# Designing a Minibinder for Archaeal Ribosomal Protein uL13

A surface that mixes positive charges with exposed hydrophobic groups poses a double problem: a binder must cover the oily patches without leaving the neighboring charges short of water or partners. The site on uL13, an archaeal protein of the large ribosomal subunit, was such a surface, with arginines and lysines set among aromatic rings, prolines and leucines. All structures and outcomes here were predicted by computation, and none came from an assay.

Target sequence: MKMTTVIDATDTIMGRLASGIAKRLLMGEHIVVVNAERAVIVGRKEEILKSYKQTYDRGHRYMGPFYPRMPHLIFKRTVRGMLPRQTAKGKGALQHLLVHLGVPEQLKDAKLEVPEEFRADVIKQKVVRLEDISKFLGWVPVK

Starting binder sequence: DERKRAIAFLEFILDLVIRFKRFAEEDPEEGKRRLEDFKDALEDDKHQFVHMYPGYEKYFDEIVEYANQ

Structure prediction before any mutation:
């Protein structure tokens, strides 16, 4: 049976967690992320929202008009950008990652890894949750 | 329910395809440069979608087919 790690993204800094996930995927690990919408980005809210809105609306030549607005896809695309997609190893690595909103019923009893090294202090730091970015871009949660 | 979530995902994918097509019409040279990466990203999205909503794969395929037009 493949070793599958279930990671709780709640209050984790998305970019740092994604980098860690990318490394583990390249080592052959199979990873499922839950609560992806609860991941955070550290920084000033208005600046972060403006940046994502600009990329989403106009299509940035470098970042493109193809930026998703659903939280789990934003997260997966962040990891995708950290993999060496020009190699077979990098292309295959992303297929070992699944990203979910909340915790799917199939995983309700799974042991969750909480990546403390990537957690933000949401009380002391200015953060924006991925779900709030998505809603700002026009995402309407289903369920 | 699962059907509503699958439809919402598909509507999002269609939106991405429509926006890519518009981008490529406005800047054909850059559209050509990004085409392979865009298709690769759709395959990654398909992998995620089929895992979440087995039984709805044909609708994703229809959107990909439209993207190739």
């Amino acid at each position: 049976m493949k070793m599958t790690t279930v990671i709780d993204a709640t209050d984790t800094i998305m970019g740092r967690l994604a980098s860690g996930i990318a490394k583990r995927l390249l080592m052959g690990e199979h990873i499922v992320v839950v609560n992806a919408e609860r991941a955070v980005i550290v920084g000033r809210k208005e600046e972060i929202l403006k940046s994502y809105k600009q990329t989403y609306d106009r299509g940035h030549r470098y970042m493109g008009p193809f930026y998703p607005r659903m939280p789990h896809l934003i997260f997966k695309r962040t990891v995708r950008g950290m993999l060496p997609r020009q190699t077979a190893k990098g292309k295959g690595a992303l297929q070992h990652l699944l990203v979910h909103l909340g915790v799917p019923e199939q995983l309700k009893d799974a042991k969750l890894e909480v990546p403390e090294e990537f957690r933000a202090d949401v009380i002391k730091q200015k953060v924006v949750r991925l779900e709030d970015i998505s809603k700002f871009l026009g995402w309407v949660p289903v369920k | 329910d699962e059907r509503k979530r699958a439809i919402a995902f598909l509507e999002f994918i269609l939106d991405l395809v429509i926006r890519f097509k518009r981008f490529a019409e406005e800047d054909p040279e850059e559209g050509k440069r990004r085409l392979e990466d865009f298709k690769d990203a759709l395959e990654d999205d398909k992998h995620q979608f089929v895992h979440m909503y087995p039984g709805y794969e044909k609708y994703f395929d229809e959107i990909v087919e439209y993207a190739n037009q």

The 69-residue binder met the target with two helices. Helix 1 lay mainly along the target loop from Pro65 to Met70, while helix 2 reached the target's Lys76, Arg80 and the stretch from Leu94 to Val99. Each step modified the template, meaning the best design so far, and was compared with it.

## 1. Glutamate in place of Gln48

This substitution in helix 2 was predicted to be very harmful. The binder's Gln48 had hydrogen-bonded to the target's Lys76 and Val99 backbone, and had packed against Val99. With glutamate, no reliable binding arrangement emerged. Glutamate has nearly the same shape but cannot donate a hydrogen bond, which may have mattered beside the backbone.

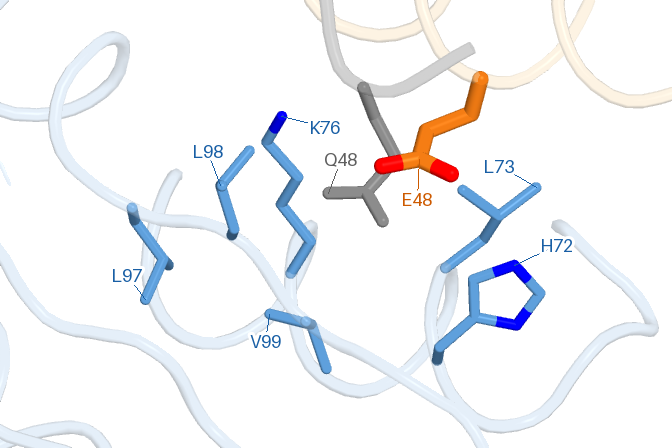
Glutamate in place of Gln48 near the target's Lys76 and Val99, with the old side chain gray, the new one orange and target residues blue. Only one of the repeated predictions is pictured each time, with dashes for its possible hydrogen bonds; only those that persist from model to model count as bonds in the text.

## 2. Leucine in place of Met52

Leucine at position 52 ranked lower than the template. The binder's methionine had rested against the target's His72, whereas the variant could not be placed with confidence. A flexible, unbranched chain may have fitted that ring better than a branched one.

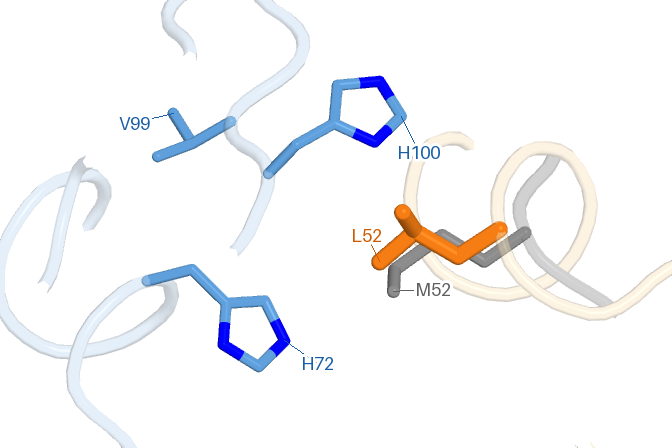
Leucine in place of Met52, with the target's His72, Val99 and His100.

## 3. Asparagine in place of His47

Asparagine was expected to help, and the variant became the template. His47, in helix 2, had leaned on the target's Gln95 and hydrogen-bonded to its backbone; asparagine only grazed that region. Elsewhere, a salt bridge to the target's Arg85 passed from the binder's Asp44 to Asp37, and binder Arg34 lost some loop contacts. These changes did not clearly explain the gain.

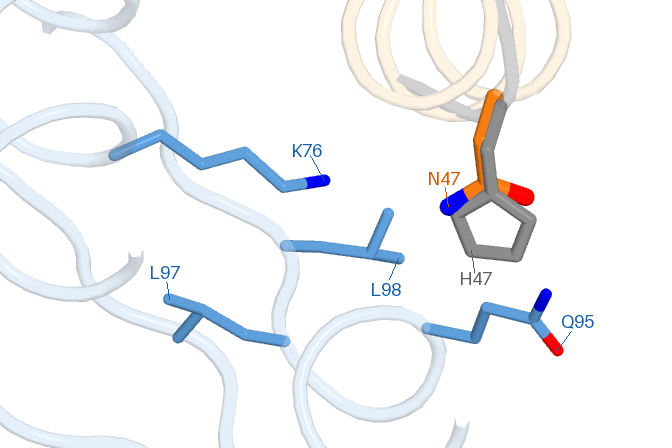
Asparagine in place of His47, beside the target's Lys76, Gln95, Leu97 and Leu98.

## 4. Glutamine in place of Asp44

The substitution was computed to be unfavorable. Asp44 had formed a salt bridge from helix 2 to the target's Arg80 and packed against its Leu94. The binder now sat differently, with glutamine merely brushing the target's Lys76. The negative charge had probably helped hold the helix in position.

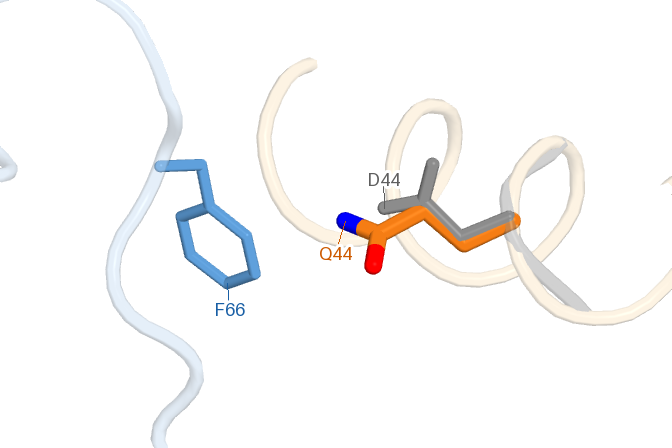
Glutamine in place of Asp44 near the target's Phe66, with the old binder superimposed on the new pose.

## 5. Alanine in place of Asp40

Alanine, one turn earlier in the helix, was expected to hurt. The binder's Asp40 had also paired with the target's Arg80, which a methyl group could scarcely reach. Binder Asp37 lost its backbone hydrogen bond to that arginine too. The result suggested that this basic patch favored a cluster of acids.

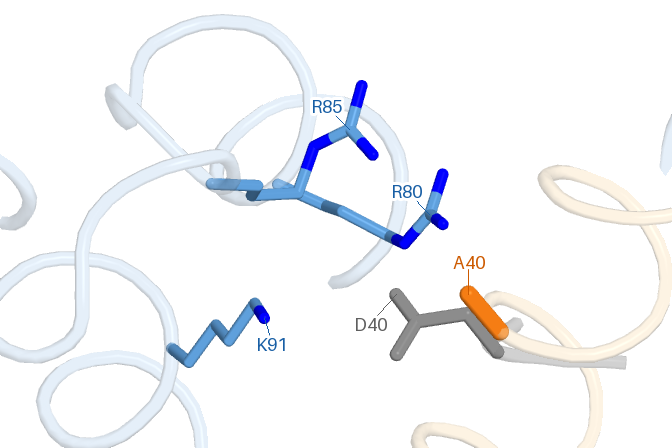
Alanine in place of Asp40, with the target's Arg80, Arg85 and Lys91.

## 6. Leucine in place of Gln48

This variant ranked far lower. In the current template, Gln48 packed against the target's Val99 and hydrogen-bonded to its backbone; leucine left the binder's position uncertain. A hydrocarbon side chain can pack but cannot hydrogen-bond, so packing alone seemed insufficient here.

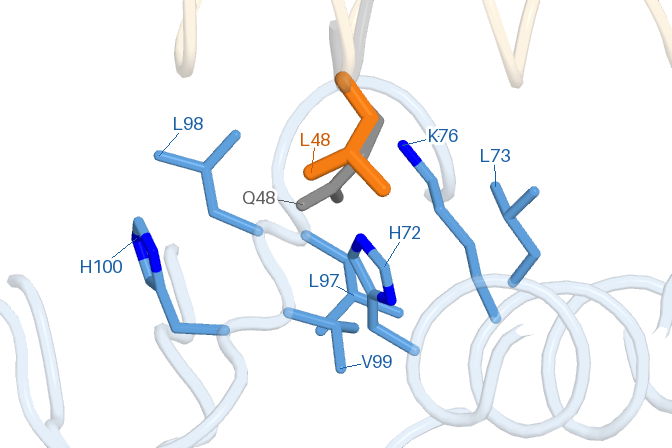
Leucine in place of Gln48, among the target's Lys76, Leu98 and Val99.

## 7. Serine in place of Asp37

Serine was predicted to be harmful. From helix 2, Asp37 had made salt bridges to the target's Arg80 and Arg85, along with a backbone hydrogen bond to Arg80. Short and neutral, serine kept only marginal contact with Arg80, and the lost charge pairing was the likely cost.

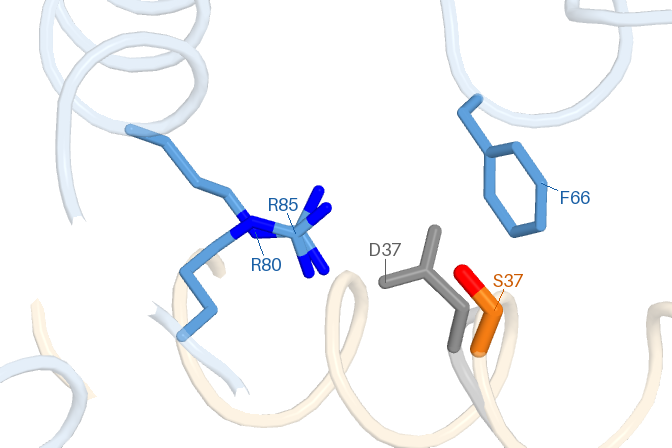
Serine in place of Asp37, with the target's Phe66, Arg80 and Arg85.

## 8. Tyrosine in place of Arg19

This helix 1 substitution was computed to be strongly unfavorable. The binder's Arg19 had hydrogen-bonded to the target backbone at Tyr56 and Tyr67 while lying against Tyr56 and Phe66. The tyrosine variant yielded no trustworthy pose. Arginine offers several hydrogen-bond donors on a flexible stalk, which a rigid phenol probably could not imitate.

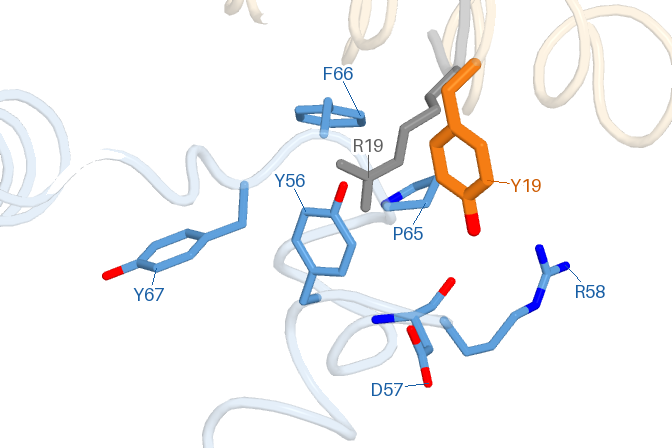
Tyrosine in place of Arg19 near the target's Tyr56, Phe66 and Tyr67, with the variant superimposed on the earlier design's pose.

## 9. Glutamate in place of Phe12

Glutamate ranked higher and was carried forward. Phe12, in helix 1, had packed against the target's Arg69, Met70 and Trp139. Glutamate lay along target residues Pro68 to Met70, formed a salt bridge with Arg69 and hydrogen-bonded to its backbone. These polar interactions apparently outweighed the contacts lost by the binder's Arg5 and Phe9, with the target's Lys143 and Met70 respectively.

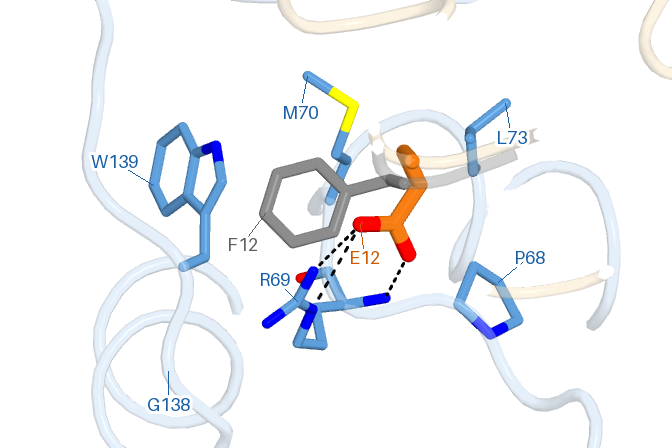
Glutamate in place of Phe12, with the target's Pro68, Arg69, Met70 and Trp139.

## 10. Asparagine in place of Leu16

The substitution was predicted to be harmless but no improvement, so leucine stayed. Leu16, in helix 1, had packed against the target's Phe66, Tyr67 and Pro68, which asparagine only skimmed. The binder's Asp15 also lost its salt bridge to the target's Arg69. The contacts did not reveal why these losses cost so little.

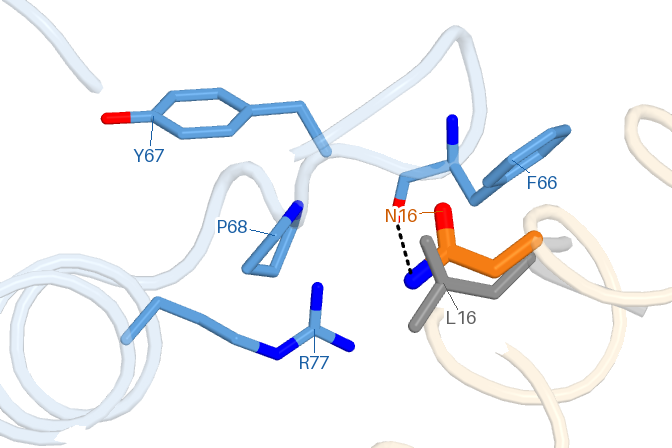
Asparagine in place of Leu16, beside the target's Phe66, Tyr67 and Pro68.

## 11. Tyrosine in place of Glu12

An aromatic ring at position 12 was expected to hurt. Tyrosine packed against the target's Pro68, Met70 and Leu73 but gave up glutamate's salt bridge and backbone hydrogen bond with Arg69. A new hydrogen bond from the binder's Arg19 to the target's Tyr56 did not compensate. As in step 9, polar pairing seemed worth more here than a ring.

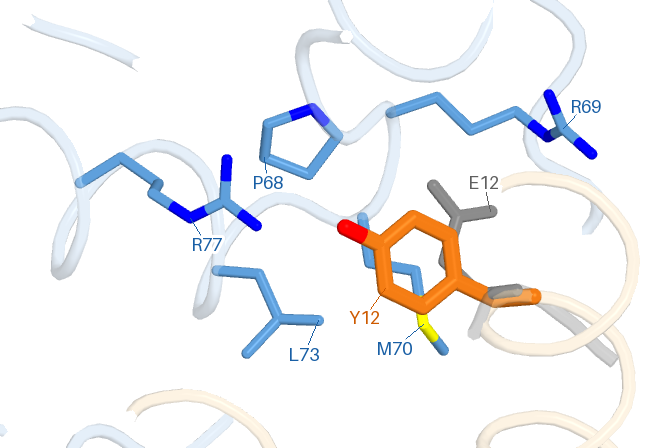
Tyrosine in place of Glu12, with the target's Pro68, Arg69, Met70 and Leu73.

## 12. Serine in place of Asp15, leucine in place of Phe20, valine in place of Asp44

Together, these substitutions ranked lower. Binder position 15 lost its salt bridge to the target's Arg69, while Leu20 kept the contact with target Phe66. Val44 packed against the target's Lys76 and Leu94 but could not pair with Arg80. Removing acids from a basic site was a plausible cause, although no single substitution could be blamed.

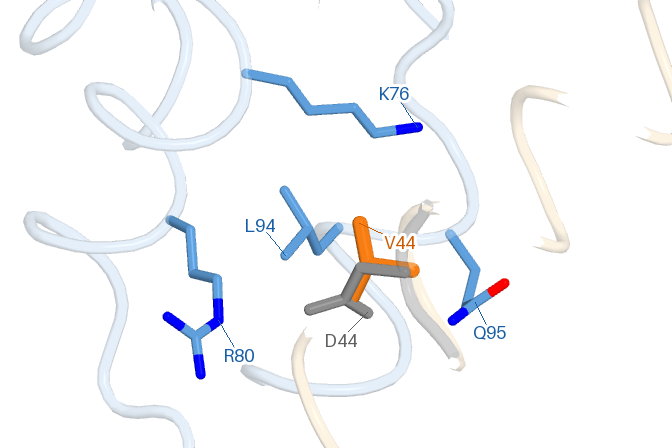
Valine in place of Asp44, with the target's Lys76, Arg80 and Leu94.

## 13. Tyrosine in place of Gln48

Tyrosine was computed to be unfavorable. It kept a hydrogen bond to the target's Val99 backbone and packed against His72 and Leu98, but lost glutamine's bond to Lys76. Helix 1 also shed contacts with the target's Pro65 and Arg69. The retained backbone bond may explain why the penalty was smaller than with glutamate or leucine.

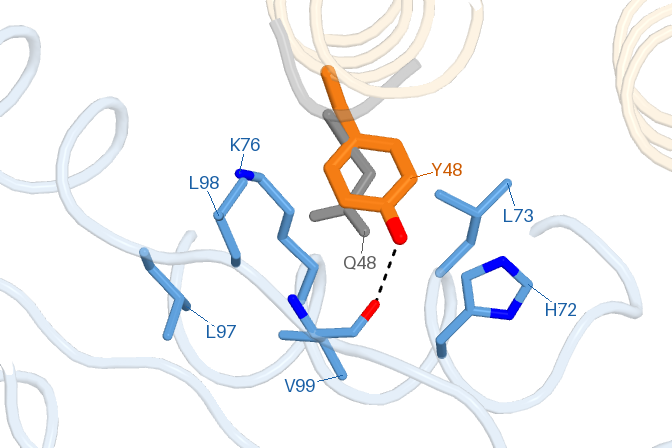
Tyrosine in place of Gln48, among the target's His72, Lys76, Leu98 and Val99.

## 14. Methionine in place of Phe20

Methionine ranked about level with the template, which kept its phenylalanine. Both side chains reached from helix 1 to the target's Phe66, suggesting that this hydrophobic contact did not require a ring.

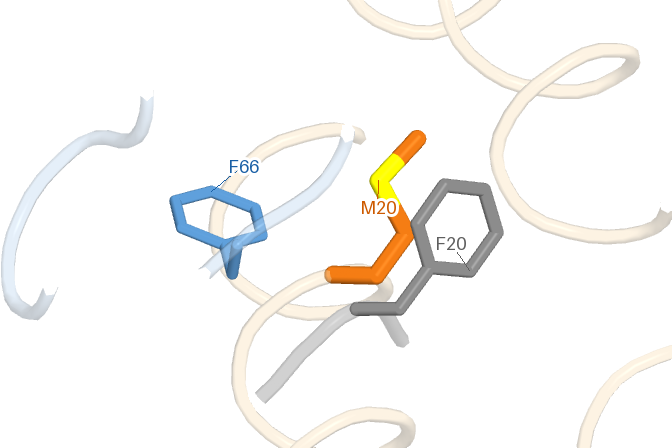
Methionine in place of Phe20, beside the target's Phe66.

## 15. Glutamate in place of Lys32, glutamate in place of Asp37, isoleucine in place of Ala41

This helix 2 combination was predicted to be helpful and became the template. Ala41 had hardly reached the target, whereas isoleucine packed against its Phe66, Arg77 and Arg80. The binder's Glu37 kept the salt bridge to Arg80 but not to Arg85. Position 32 made no persistent contact before or after, though it made the binder more negative. Added packing and charge complementarity could each have contributed; their effects were not separated.

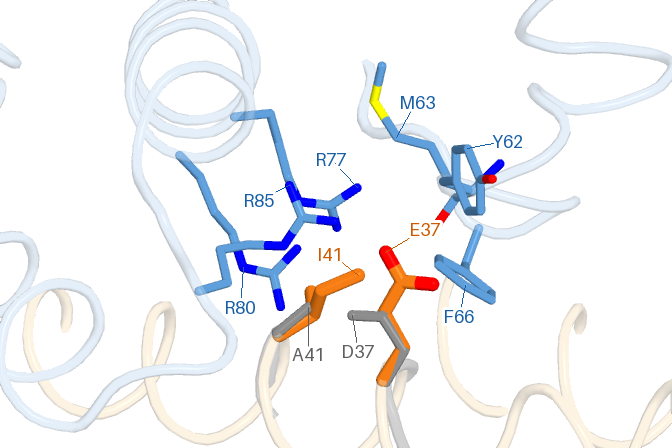
Glutamate in place of Asp37 and isoleucine in place of Ala41, with the target's Phe66, Arg77, Arg80 and Arg85.

## 16. Isoleucine in place of Gln48

Isoleucine was expected to hurt severely. It packed against the target's Lys76, but glutamine's hydrogen bonds to Lys76 and the Val99 backbone disappeared, as did its packing against Leu98 and Val99. Like leucine, it pointed to a need for hydrogen bonding here.

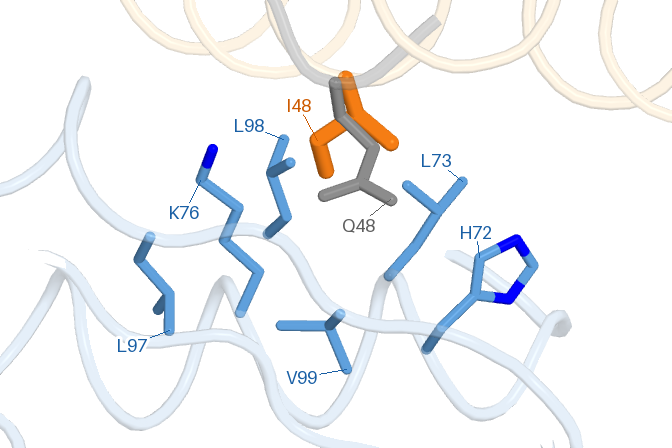
Isoleucine in place of Gln48, with the target's Lys76, Leu98 and Val99.

## 17. Aspartate in place of Glu12, asparagine in place of Arg34, methionine in place of Asn47

The combination was computed to be unfavorable. The shorter Asp12 still paired with the target's Arg69 but missed its backbone. Asn34 lost arginine's hydrogen bonds to the target backbone at His60 and Arg61, and its packing against Tyr62. Met47 touched the target's Gln95, as asparagine did in this template, while neighboring Gln48 lost its bond to target Lys76. Any of these changes could have contributed.

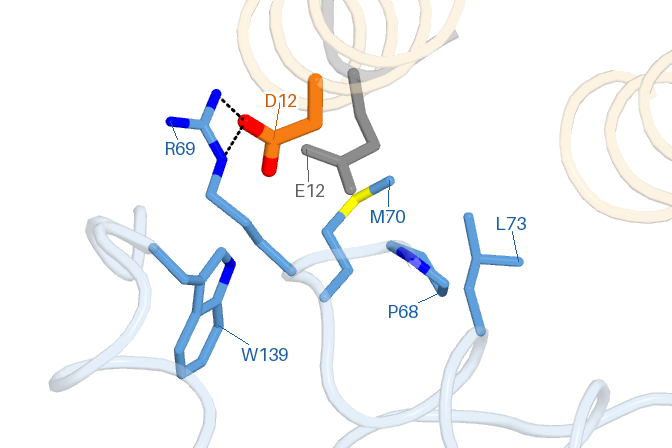
Aspartate in place of Glu12, with the target's Pro68, Arg69 and Met70.

## 18. Lysine in place of Asn47

Lysine ranked lower. It packed against the target's Gln95 just as asparagine had, but the binder's Gln48 lost its packing against target Val99. A larger residue may have disturbed that neighbor, and a positive charge may also have been unwelcome near the target's Lys76.

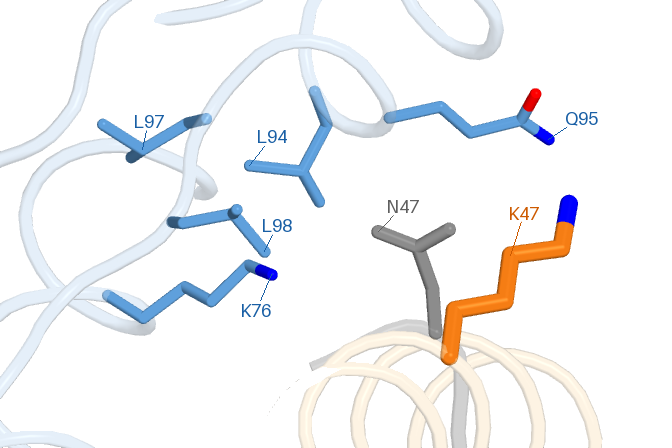
Lysine in place of Asn47, beside the target's Lys76, Gln95 and Leu98.

## 19. Tyrosine in place of Asp40

Tyrosine was predicted to be harmful. Asp40 now only grazed the target's Arg80 and Lys91, while the ring packed against both and against Leu94. However, the binder's Asp44 traded its salt bridge with Arg80 for one with the target's Lys76. As with alanine, weaker charge pairing around Arg80 was a plausible cause.

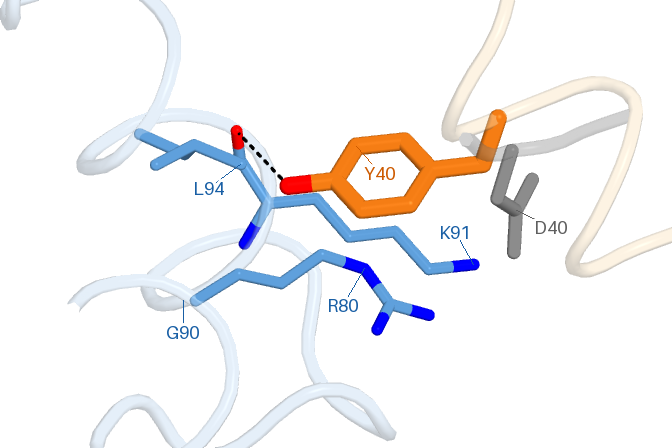
Tyrosine in place of Asp40, with the target's Arg80, Lys91 and Leu94.

## What this target wanted from a binder

The best design was the template from step 15, carrying Glu12, Glu32, Glu37, Ile41 and Asn47. It ranked far higher than the start, and its interface was predicted with confidence.

Final binder sequence: DERKRAIAFLEEILDLVIRFKRFAEEDPEEGERRLEEFKDILEDDKNQFVHMYPGYEKYFDEIVEYANQ

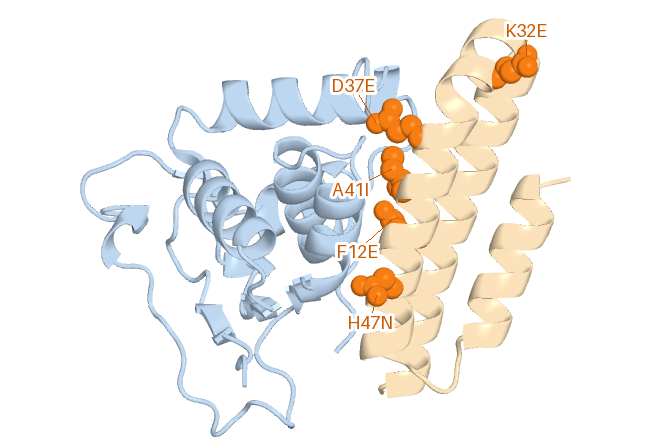
The final complex, with the target pale blue, the binder pale orange and side chains that differ from the start shown as orange spheres.

The predictions favored binder side chains that hydrogen-bonded to the target's backbone. Gln48 did so at Val99 and Arg19 along the Tyr56 to Tyr67 stretch, and every replacement tried for either ranked lower, usually far lower. Arg34 made similar bonds, though it was never tested alone.

They also favored acids facing the target's arginines: binder Glu12 at Arg69, with Asp15 alongside, and acids at binder positions 37, 40 and 44 around Arg80. Hydrophobic binder residues, including Phe20, Phe38 and Ile41, covered the target's Phe66, and Met52 met its His72. Binder positions 16 and 20 tolerated some change, while position 47 did best with a small, neutral asparagine.

The changes to avoid, by these predictions, were neutralizing the acidic cluster, putting lysine at position 47 or leucine at 52, and trading a well-placed hydrogen bond or salt bridge for hydrophobic bulk.